# Designing a minibinder for goldfish interferon gamma 1

The target is interferon gamma 1 from Carassius auratus.

Target sequence: TYSEASVPENLDKSIDELKAYYIKDDHEIHNAHPVFLRVLKDLKVNLEEPEQNLLMSIIMDTYSRIFTRMENDSLDEATKERIAHVQEHLKKLRENYFPGKSAELKTYAETLWAIKEDDPVIQRKALFELKRVYREATLLKNLKNKERRRRQAKNTKNLKS

Starting binder sequence: MSAEYDRKFKEKIAKYAKKFKALRKEYDAKQAAVAGSSGEVKEAVEKEYAKGMAAGIIEFLKEMVDLILEEVAKQ

The two are predicted to dock like this:
């Protein structure tokens, strides 16, 4: 059976602790204006699978930039450790499921960045949305695995459980 | 939830959907034109397409961020 997408327990806990540290006021977070989730939900329907992977890669790069800025700016060592832990998970997700753009494309994308990585609203929204963005990335990977297994099952149908 | 925000967001989606469709059409035409060419030439066409798509996605994300920050500032 196909498992539902989930956030690993240690990652889930680290994200909750970061949210508690950075999000002191529910007003902005209860605003129904997601940034990353809205892009993933509404833009991806206009994209083919390779472009959906590119979209997710760009979102992961954006998260990396935001969290690197937050880590560098934080004076709290426990917070720095939690950010580093989250970054490690996102790096592995990006590298294993959404191989990065070529070095040339990555350099080009960097010349285009003007996202306000230091804006507290953007940082808080990134944290607030992170678990669902992570699940979306995992779901995208699981759909690719399900399609691969379906082809394998076609070749060896007697092994299907 | 601001109706003005939703309208502006839908306009941006339509704008960029049209841009992506045009990029795909151009890419398909260029790939057809270089079908008999070297792998290096074909790879250059693919890189150009990836750059155009990446630019469009990044521009959309920037415009979305600006729209969100503007909406939040109304509070």
């Amino acid at each position: 059976t196909y498992s539902e997408a989930s956030v690993p327990e240690n990652l889930d806990k680290s994200i909750d602790e970061l949210k508690a540290y950075y999000i002191k006021d529910d007003h902005e977070i209860h605003n129904a204006h997601p940034v990353f989730l809205r892009v993933l939900k509404d833009l991806k329907v206009n994209l083919e699978e390779p472009e959906q992977n590119l979209l997710m890669s760009i979102i992961m790069d954006t998260y990396s930039r935001i969290f690197t800025r937050m880590e560098n700016d934080s004076l709290d060592e426990a917070t720095k450790e939690r950010i580093a832990h989250v970054q490690e998970h996102l790096k592995k997700l990006r590298e294993n499921y959404f191989p990065g753009k070529s070095a040339e494309l990555k350099t080009y994308a960097e010349t285009l960045w003007a996202i306000k990585e230091d804006d507290p609203v953007i940082q808080r929204k990134a944290l607030f949305e992170l678990k669902r963005v992570y699940r979306e990335a995992t779901l995208l990977k699981n759909l690719k695995n399900k399609e691969r297994r379906r082809r394998q099952a076609k070749n060896t149908k007697n092994l299907k459980s | 939830m601001s109706a003005e925000y939703d309208r502006k967001f839908k306009e941006k989606i339509a704008k960029y959907a049209k841009k992506f469709k045009a990029l795909r059409k151009e890419y398909d035409a260029k790939q057809a034109a270089v079908a008999g060419s070297s792998g290096e030439v074909k790879e250059a066409v693919e890189k150009e397409y990836a750059k155009g798509m990446a630019a469009g996605i990044i521009e959309f994300l920037k415009e979305m961020v600006d729209l969100i920050l503007e909406e939040v500032a109304k509070q």

All structures and binding effects described here are predicted by computation, not measured in a laboratory.

## The binder's two helices and tail

Design 1. With the starting binder as the reference, what does K47N+K51A do in helix 2?

Result: The predicted effect is neutral. Binder position 47 only grazes target Glu104 as either Lys or Asn, and Ala51 rests against target Tyr108 as Lys51 does. Neither lysine seems essential here, and the reference is unchanged.

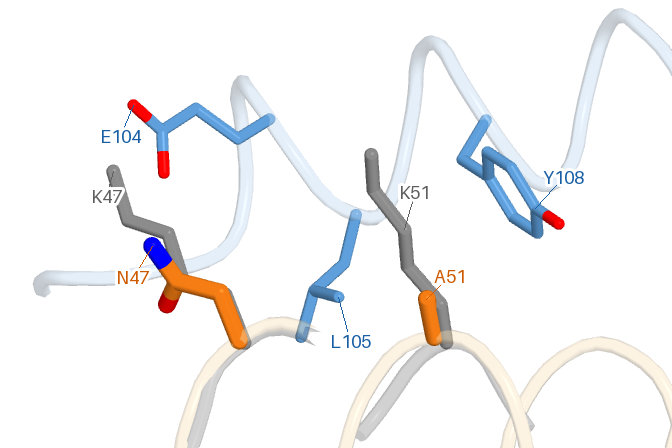
K47N+K51A near target Glu104, Leu105 and Tyr108, with old side chains in gray, new ones in orange and target residues in blue. The close-ups each come from a single predicted structure, whose polar contacts are dashed; the discussion ignores those that don't recur across predictions.

Design 2. What happens when Y49K replaces a helix 2 ring with a positive charge?

Result: Predicted binding is about the same, so Tyr49 stays. It hydrogen-bonds to target Glu51 and packs against it, whereas lysine hardly reaches that residue. A nearby opposite charge does not guarantee a salt bridge.

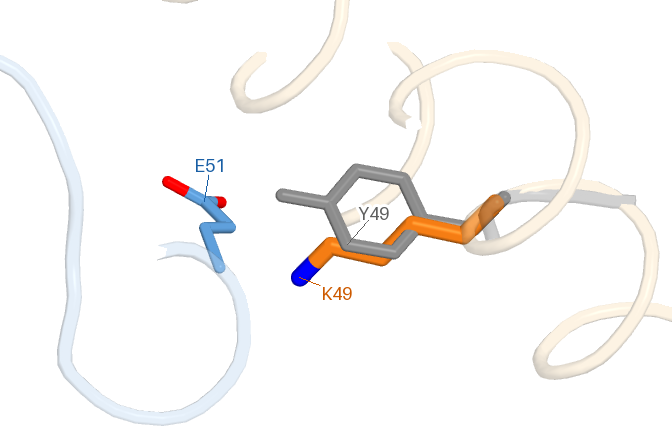
Y49K beside target Glu51.

Design 3. How does Y5L, early in helix 1, compare with the reference?

Result: There is no clear predicted effect, and the mutation is not kept. Leucine lies against target His33 as tyrosine does, suggesting that this contact does not require an aromatic ring.

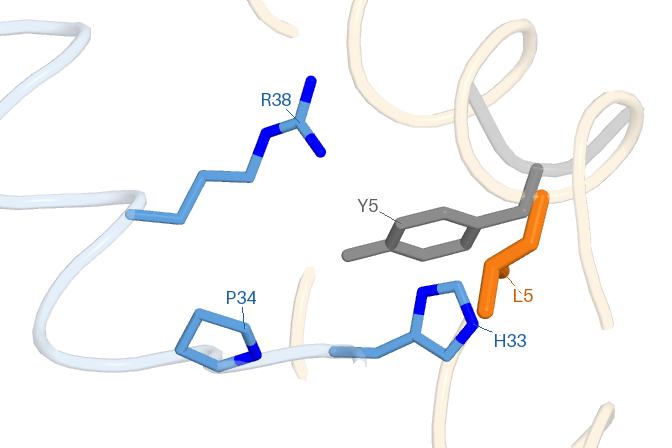
Y5L with target His33, Pro34 and Arg38.

Design 4. Does Q75S, at the binder's C-terminus, make a difference?

Result: The prediction is essentially unchanged, and the starting binder remains the reference. Neither glutamine nor serine holds a lasting contact with the target, which probably explains the tolerance.

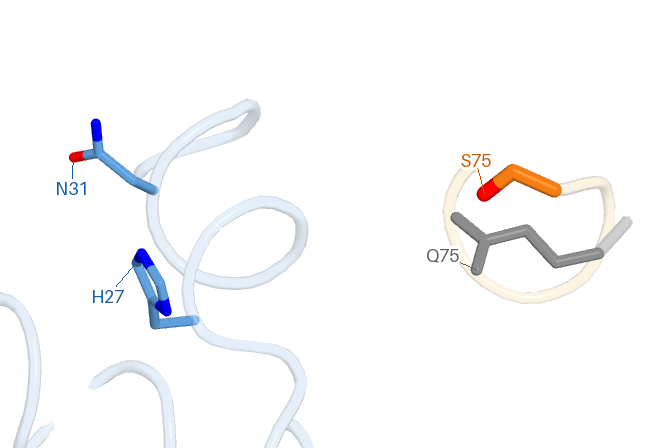
Q75S with target His27 and Asn31.

## The patch around target His33, Val35 and Lys125

Design 5. What follows from I68Y, late in helix 2?

Result: The predicted effect is positive, and this design becomes the reference. Tyr68 touches target His33, Val35 and Lys125, just as isoleucine does, but its broad ring may cover the histidine and the lysine's carbon chain better. Elsewhere, binder Tyr5 gains a hydrogen bond to the backbone of target Pro34, while binder Arg24 loses one to the backbone of target Asn46.

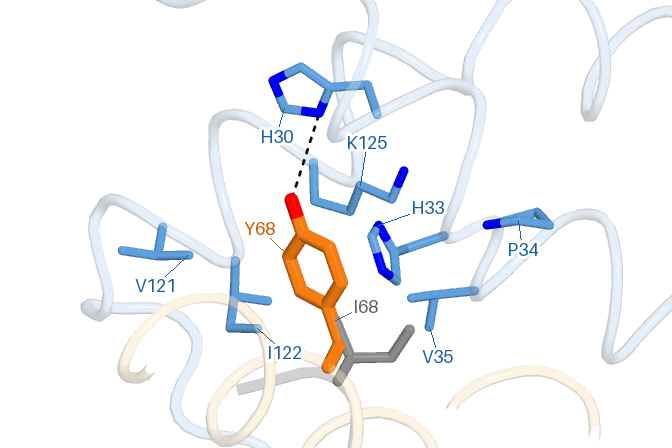
I68Y among target His30, His33, Val35 and Lys125.

Design 6. What does Y68Q do at the same position?

Result: The predicted effect is strongly negative, so Tyr68 stays. Glutamine hydrogen-bonds to target His30 and still meets Val35 and Lys125, but no longer packs against His33. The bond from binder Tyr5 to target Pro34 also disappears. A new polar contact apparently cannot replace the ring's packing.

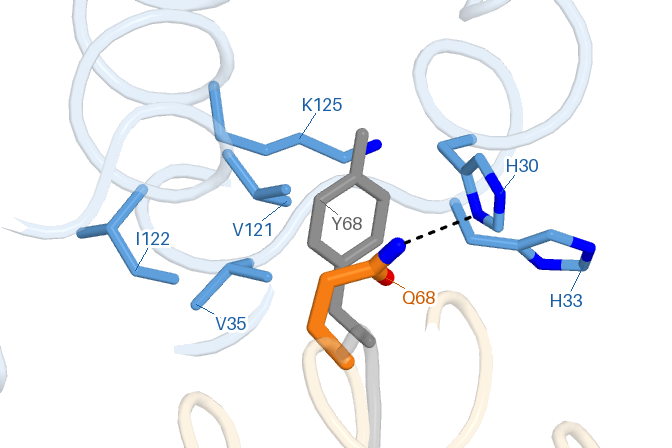
Y68Q among target His30, His33, Val35 and Lys125.

## Target Arg38 to Ile58 and the neighbouring surface

Design 7. How does the binder respond to A50L+K62Q in helix 2?

Result: The pair is neutral in the prediction and is not carried forward. Leu50, though larger than alanine, still only brushes target Leu54 and Leu105. Gln62 keeps the lysine's contact with target Ala114, adds Ile115 and hydrogen-bonds to the backbone of Leu112. Contacts lost along binder helix 1 may offset these additions.

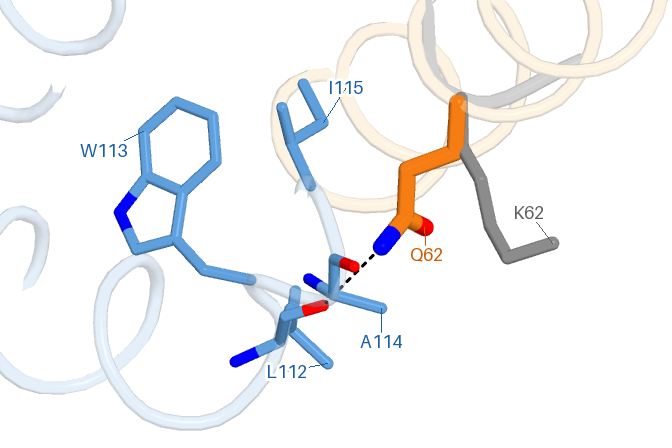
K62Q beside target Leu112, Trp113, Ala114 and Ile115.

Design 8. What is the effect of I13D+I57M, one mutation in each helix?

Result: The predicted effect is strongly negative, and the reference stands. In the reference, binder Ile13 lies against target Asp42 and Leu43, and binder Ile57 against target Leu54, Leu55 and Ile58. The variant cannot be placed reliably on the target, so its contacts are unknown. Asp13 might repel target Asp42, or flexible Met57 might fit poorly, but the pair does not separate these explanations.

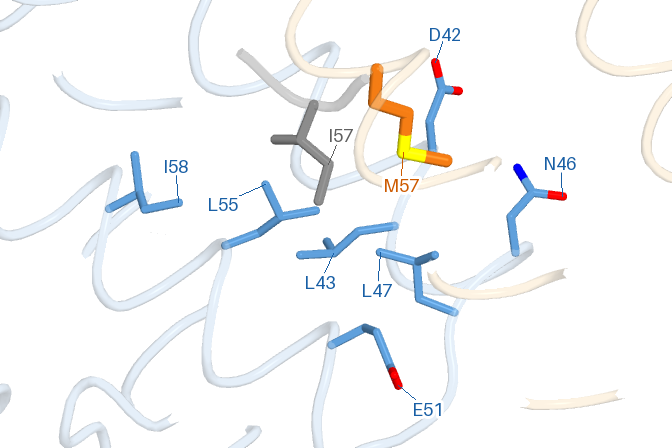
I57M with target Leu43, Leu47, Glu51, Leu55 and Ile58.

Design 9. What happens when F9A removes a ring from helix 1?

Result: A slightly positive predicted effect makes this the reference, now carrying F9A+I68Y. Phe9 contacts target Arg38 and Asp42, while alanine keeps only Arg38. Binder Ile57 gains contact with target Leu43, and binder Met64 with target Arg38. Less bulk beside this charged surface may let helix 2 settle a little better.

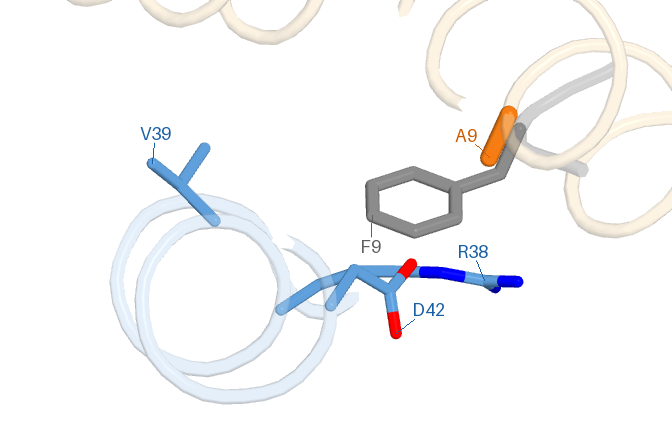
F9A facing target Arg38, Val39 and Asp42.

Design 10. What comes of replacing a tyrosine in each helix with Y27H+Y49F?

Result: Predicted binding holds level, and neither mutation is kept. Binder position 27 has no stable target contact in either form. Phe49 still leans on target Glu51 but lacks the hydroxyl that hydrogen-bonds to it. As with Y49K, that bond appears dispensable.

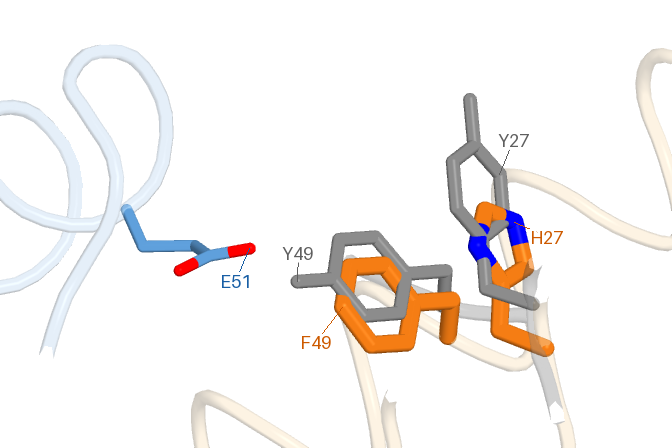
Y27H+Y49F, shown with target Glu51.

Design 11. How does Y49R+Y68D, which puts two charges on helix 2, fare?

Result: The predicted effect is negative, so both tyrosines stay. Arg49 replaces the tyrosine's contacts with a salt bridge to target Glu51. Asp68 forms another with target Lys125 and still touches Val35, but gives up the packing against His33 and Val121 and the hydrogen bond to His30 that Tyr68 makes in this reference. The earlier single mutations point to position 68 as the likelier cause, although Y49R is not tested alone.

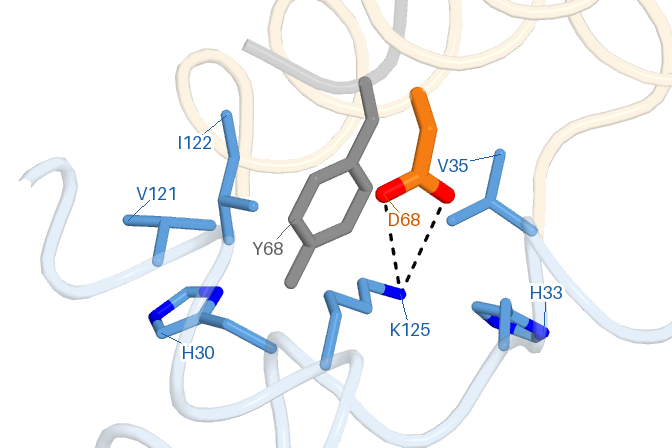
Y68D among target His30, His33, Val35, Val121 and Lys125.

Design 12. What does the added bulk of A54I do in the middle of helix 2?

Result: Its predicted effect is neutral, leaving the reference as it is. Binder Ala54 touches target Leu54 and Leu105, and isoleucine also reaches target Ile58, Tyr97, Tyr108 and Ala109. The contacts do not explain why this wider hydrophobic packing brings no gain.

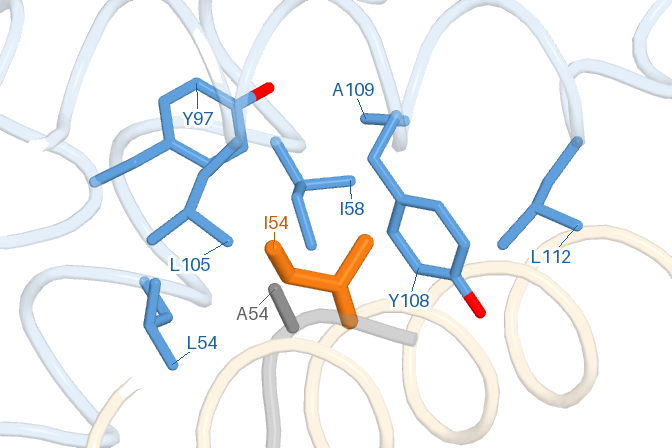
A54I among target Leu54, Ile58, Tyr97, Leu105, Tyr108 and Ala109.

## Target Ala109 to Ala126 and the adjoining helices

Design 13. What happens with V65W+E71Y, two aromatic substitutions toward the end of helix 2?

Result: Together they have a positive predicted effect, and both join the reference. Val65 touches only target Ile122, whereas Trp65 also reaches Val35, Phe36, Ile115, Lys125 and Ala126. Tyr71 keeps the glutamate's packing against target His33 and adds a hydrogen bond to it. Filling a largely hydrophobic pocket and securing the histidine could both help, and neither mutation can be credited alone.

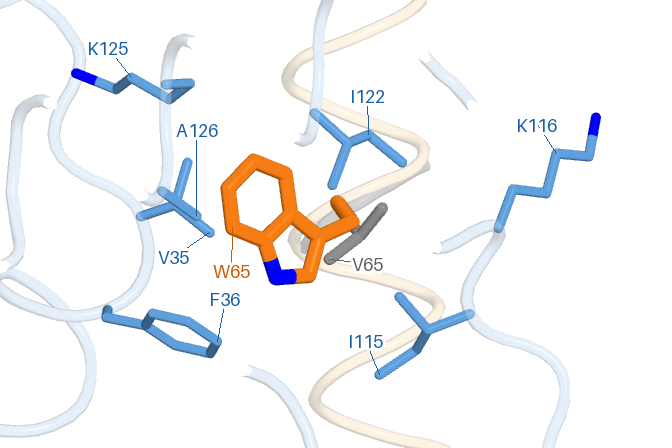
V65W among target Val35, Phe36, Ile115, Ile122, Lys125 and Ala126.

Design 14. How does F20E+A54W, changing both helices, compare with the reference?

Result: The predicted effect is large and negative, and the pair is dropped. In the reference, binder Phe20 rests on target Leu43 and Leu47, while binder Ala54 only skims target Leu54, Ile58 and Leu105. No trustworthy bound arrangement emerges for the variant. Glutamate may be a poor partner for the two leucines, and tryptophan may overfill a space that accepts isoleucine. Either or both could be responsible.

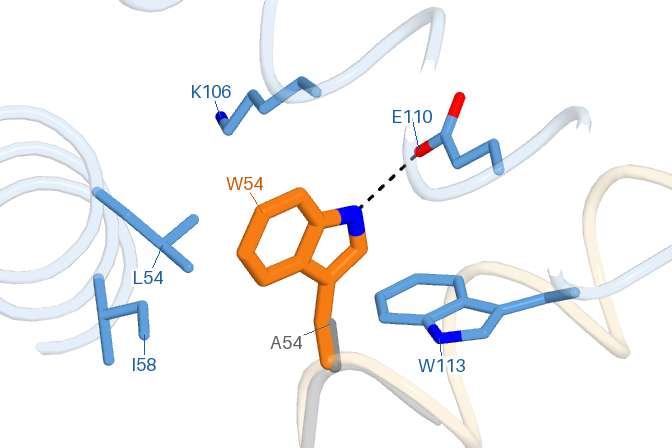
A54W, with the old binder laid onto the new pose, shown with target Leu54, Ile58, Lys106, Glu110 and Trp113.

Design 15. What does I58F do in the middle of helix 2?

Result: This mutation has a negative predicted effect and is not kept. Both side chains contact target Ile58, Ala109, Leu112 and Trp113, so the partners alone do not explain it. The rigid ring may shift the binder, which would fit the loss of contact between binder Leu61 and target Val39, and between binder Ile13 and target Arg38.

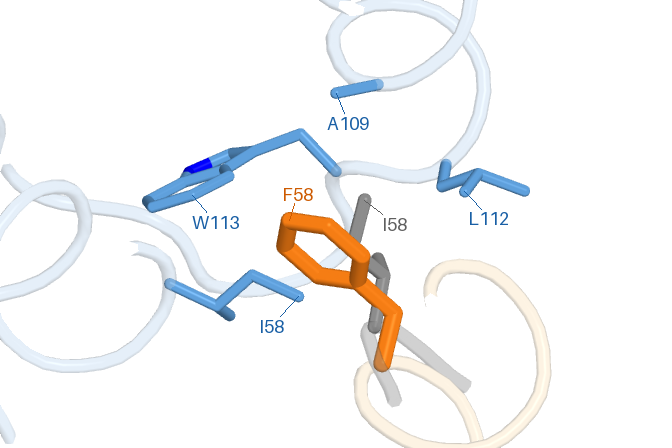
Binder mutation I58F against target Ile58, Ala109, Leu112 and Trp113.

Design 16. Does lengthening an acidic side chain in helix 1 with D6E matter?

Result: The predicted effect is negligible, so Asp6 stays. Glutamate preserves the salt bridge to target Arg38 and adds a hydrogen bond to His33, while binder Arg24 loses its bridge to target Glu51. Either acid seems to serve at position 6.

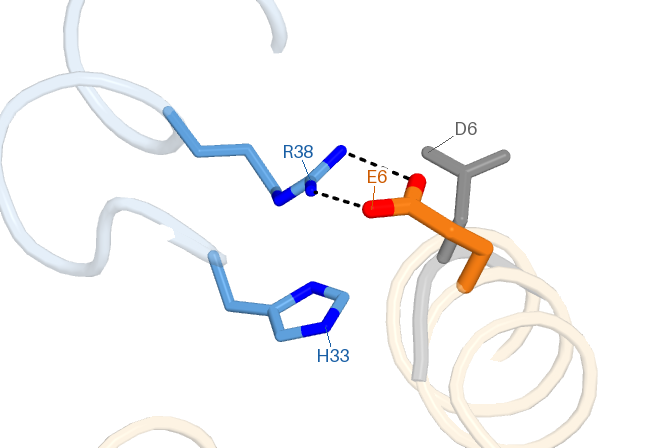
D6E with target His33 and Arg38.

Design 17. What does K62Q do on its own in helix 2?

Result: The predicted effect is neutral, as it is alongside A50L, and Lys62 remains. Glutamine retains contact with target Ala114, and both touches Ile115 and hydrogen-bonds to its backbone. Such a bond may do little more than replace one to water.

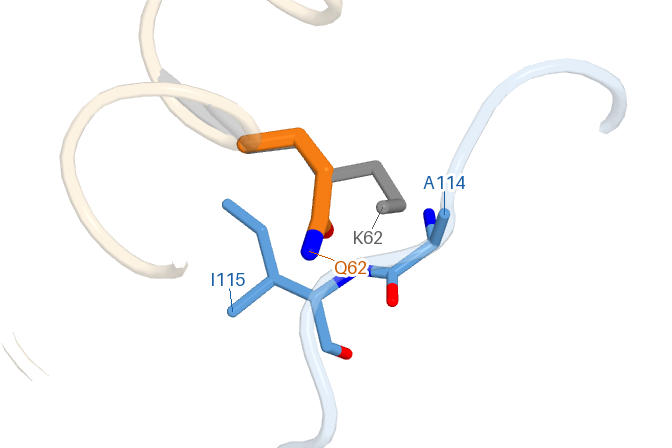
K62Q beside target Ala114 and Ile115.

Design 18. What happens when I58V trims one carbon from a helix 2 side chain?

Result: The predicted effect is negative, and the binder keeps Ile58. Valine meets the same target residues, Ile58, Ala109, Leu112 and Trp113, but probably fills the space less completely. Taken with I58F, this suggests that size and shape matter here as well as hydrophobicity.

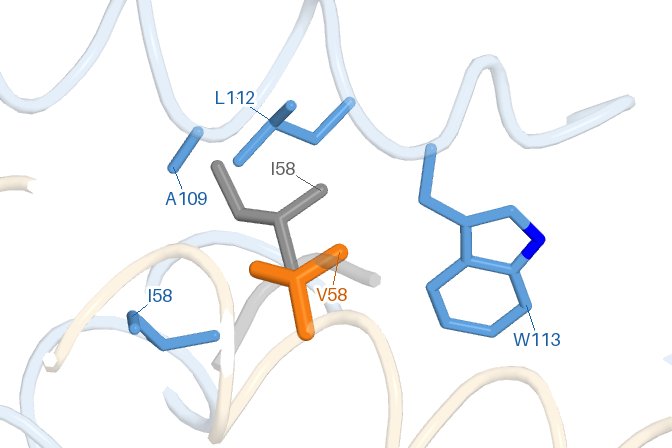
Binder mutation I58V against target Ile58, Ala109, Leu112 and Trp113.

## The whole interface

The best design overall is design 13, which carries F9A+V65W+I68Y+E71Y. Its predicted binding is far better than that of the starting binder.

Final sequence: MSAEYDRKAKEKIAKYAKKFKALRKEYDAKQAAVAGSSGEVKEAVEKEYAKGMAAGIIEFLKEMWDLYLEYVAKQ

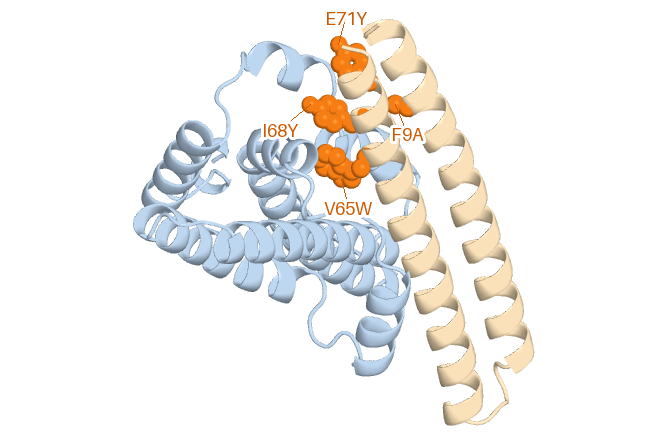
The final complex, with the target in pale blue, the binder in pale orange and the side chains that differ from the start as orange spheres.

The predictions favor a hydrophobic face on helix 2 with aromatic residues toward its end. Tyrosine is the best residue tried at binder position 68, where it covers target His33, Val35, Val121 and Lys125. Binder Trp65, in the pocket by target Phe36 and Ile122, and binder Tyr71, on target His33, are favored as a pair. At binder position 58, isoleucine is preferred to both valine and phenylalanine.

On helix 1, alanine is slightly favored over phenylalanine at position 9. Binder Ile13, Phe20 and Ile57 meet a leucine-rich target surface and look worth preserving, though the evidence comes from paired mutations. Binder Phe60, Leu61 and Met64 add nonpolar packing around target Val39 but are not varied. Binder positions 5, 6, 49, 62 and 75 each tolerate a substitution without predicted gain.

The predictions argue against trading the ring at binder position 68 for a small polar or acidic side chain, even one that forms a hydrogen bond or salt bridge. Less certainly, they also disfavor acids at positions 13 and 20, tryptophan at 54 and methionine at 57.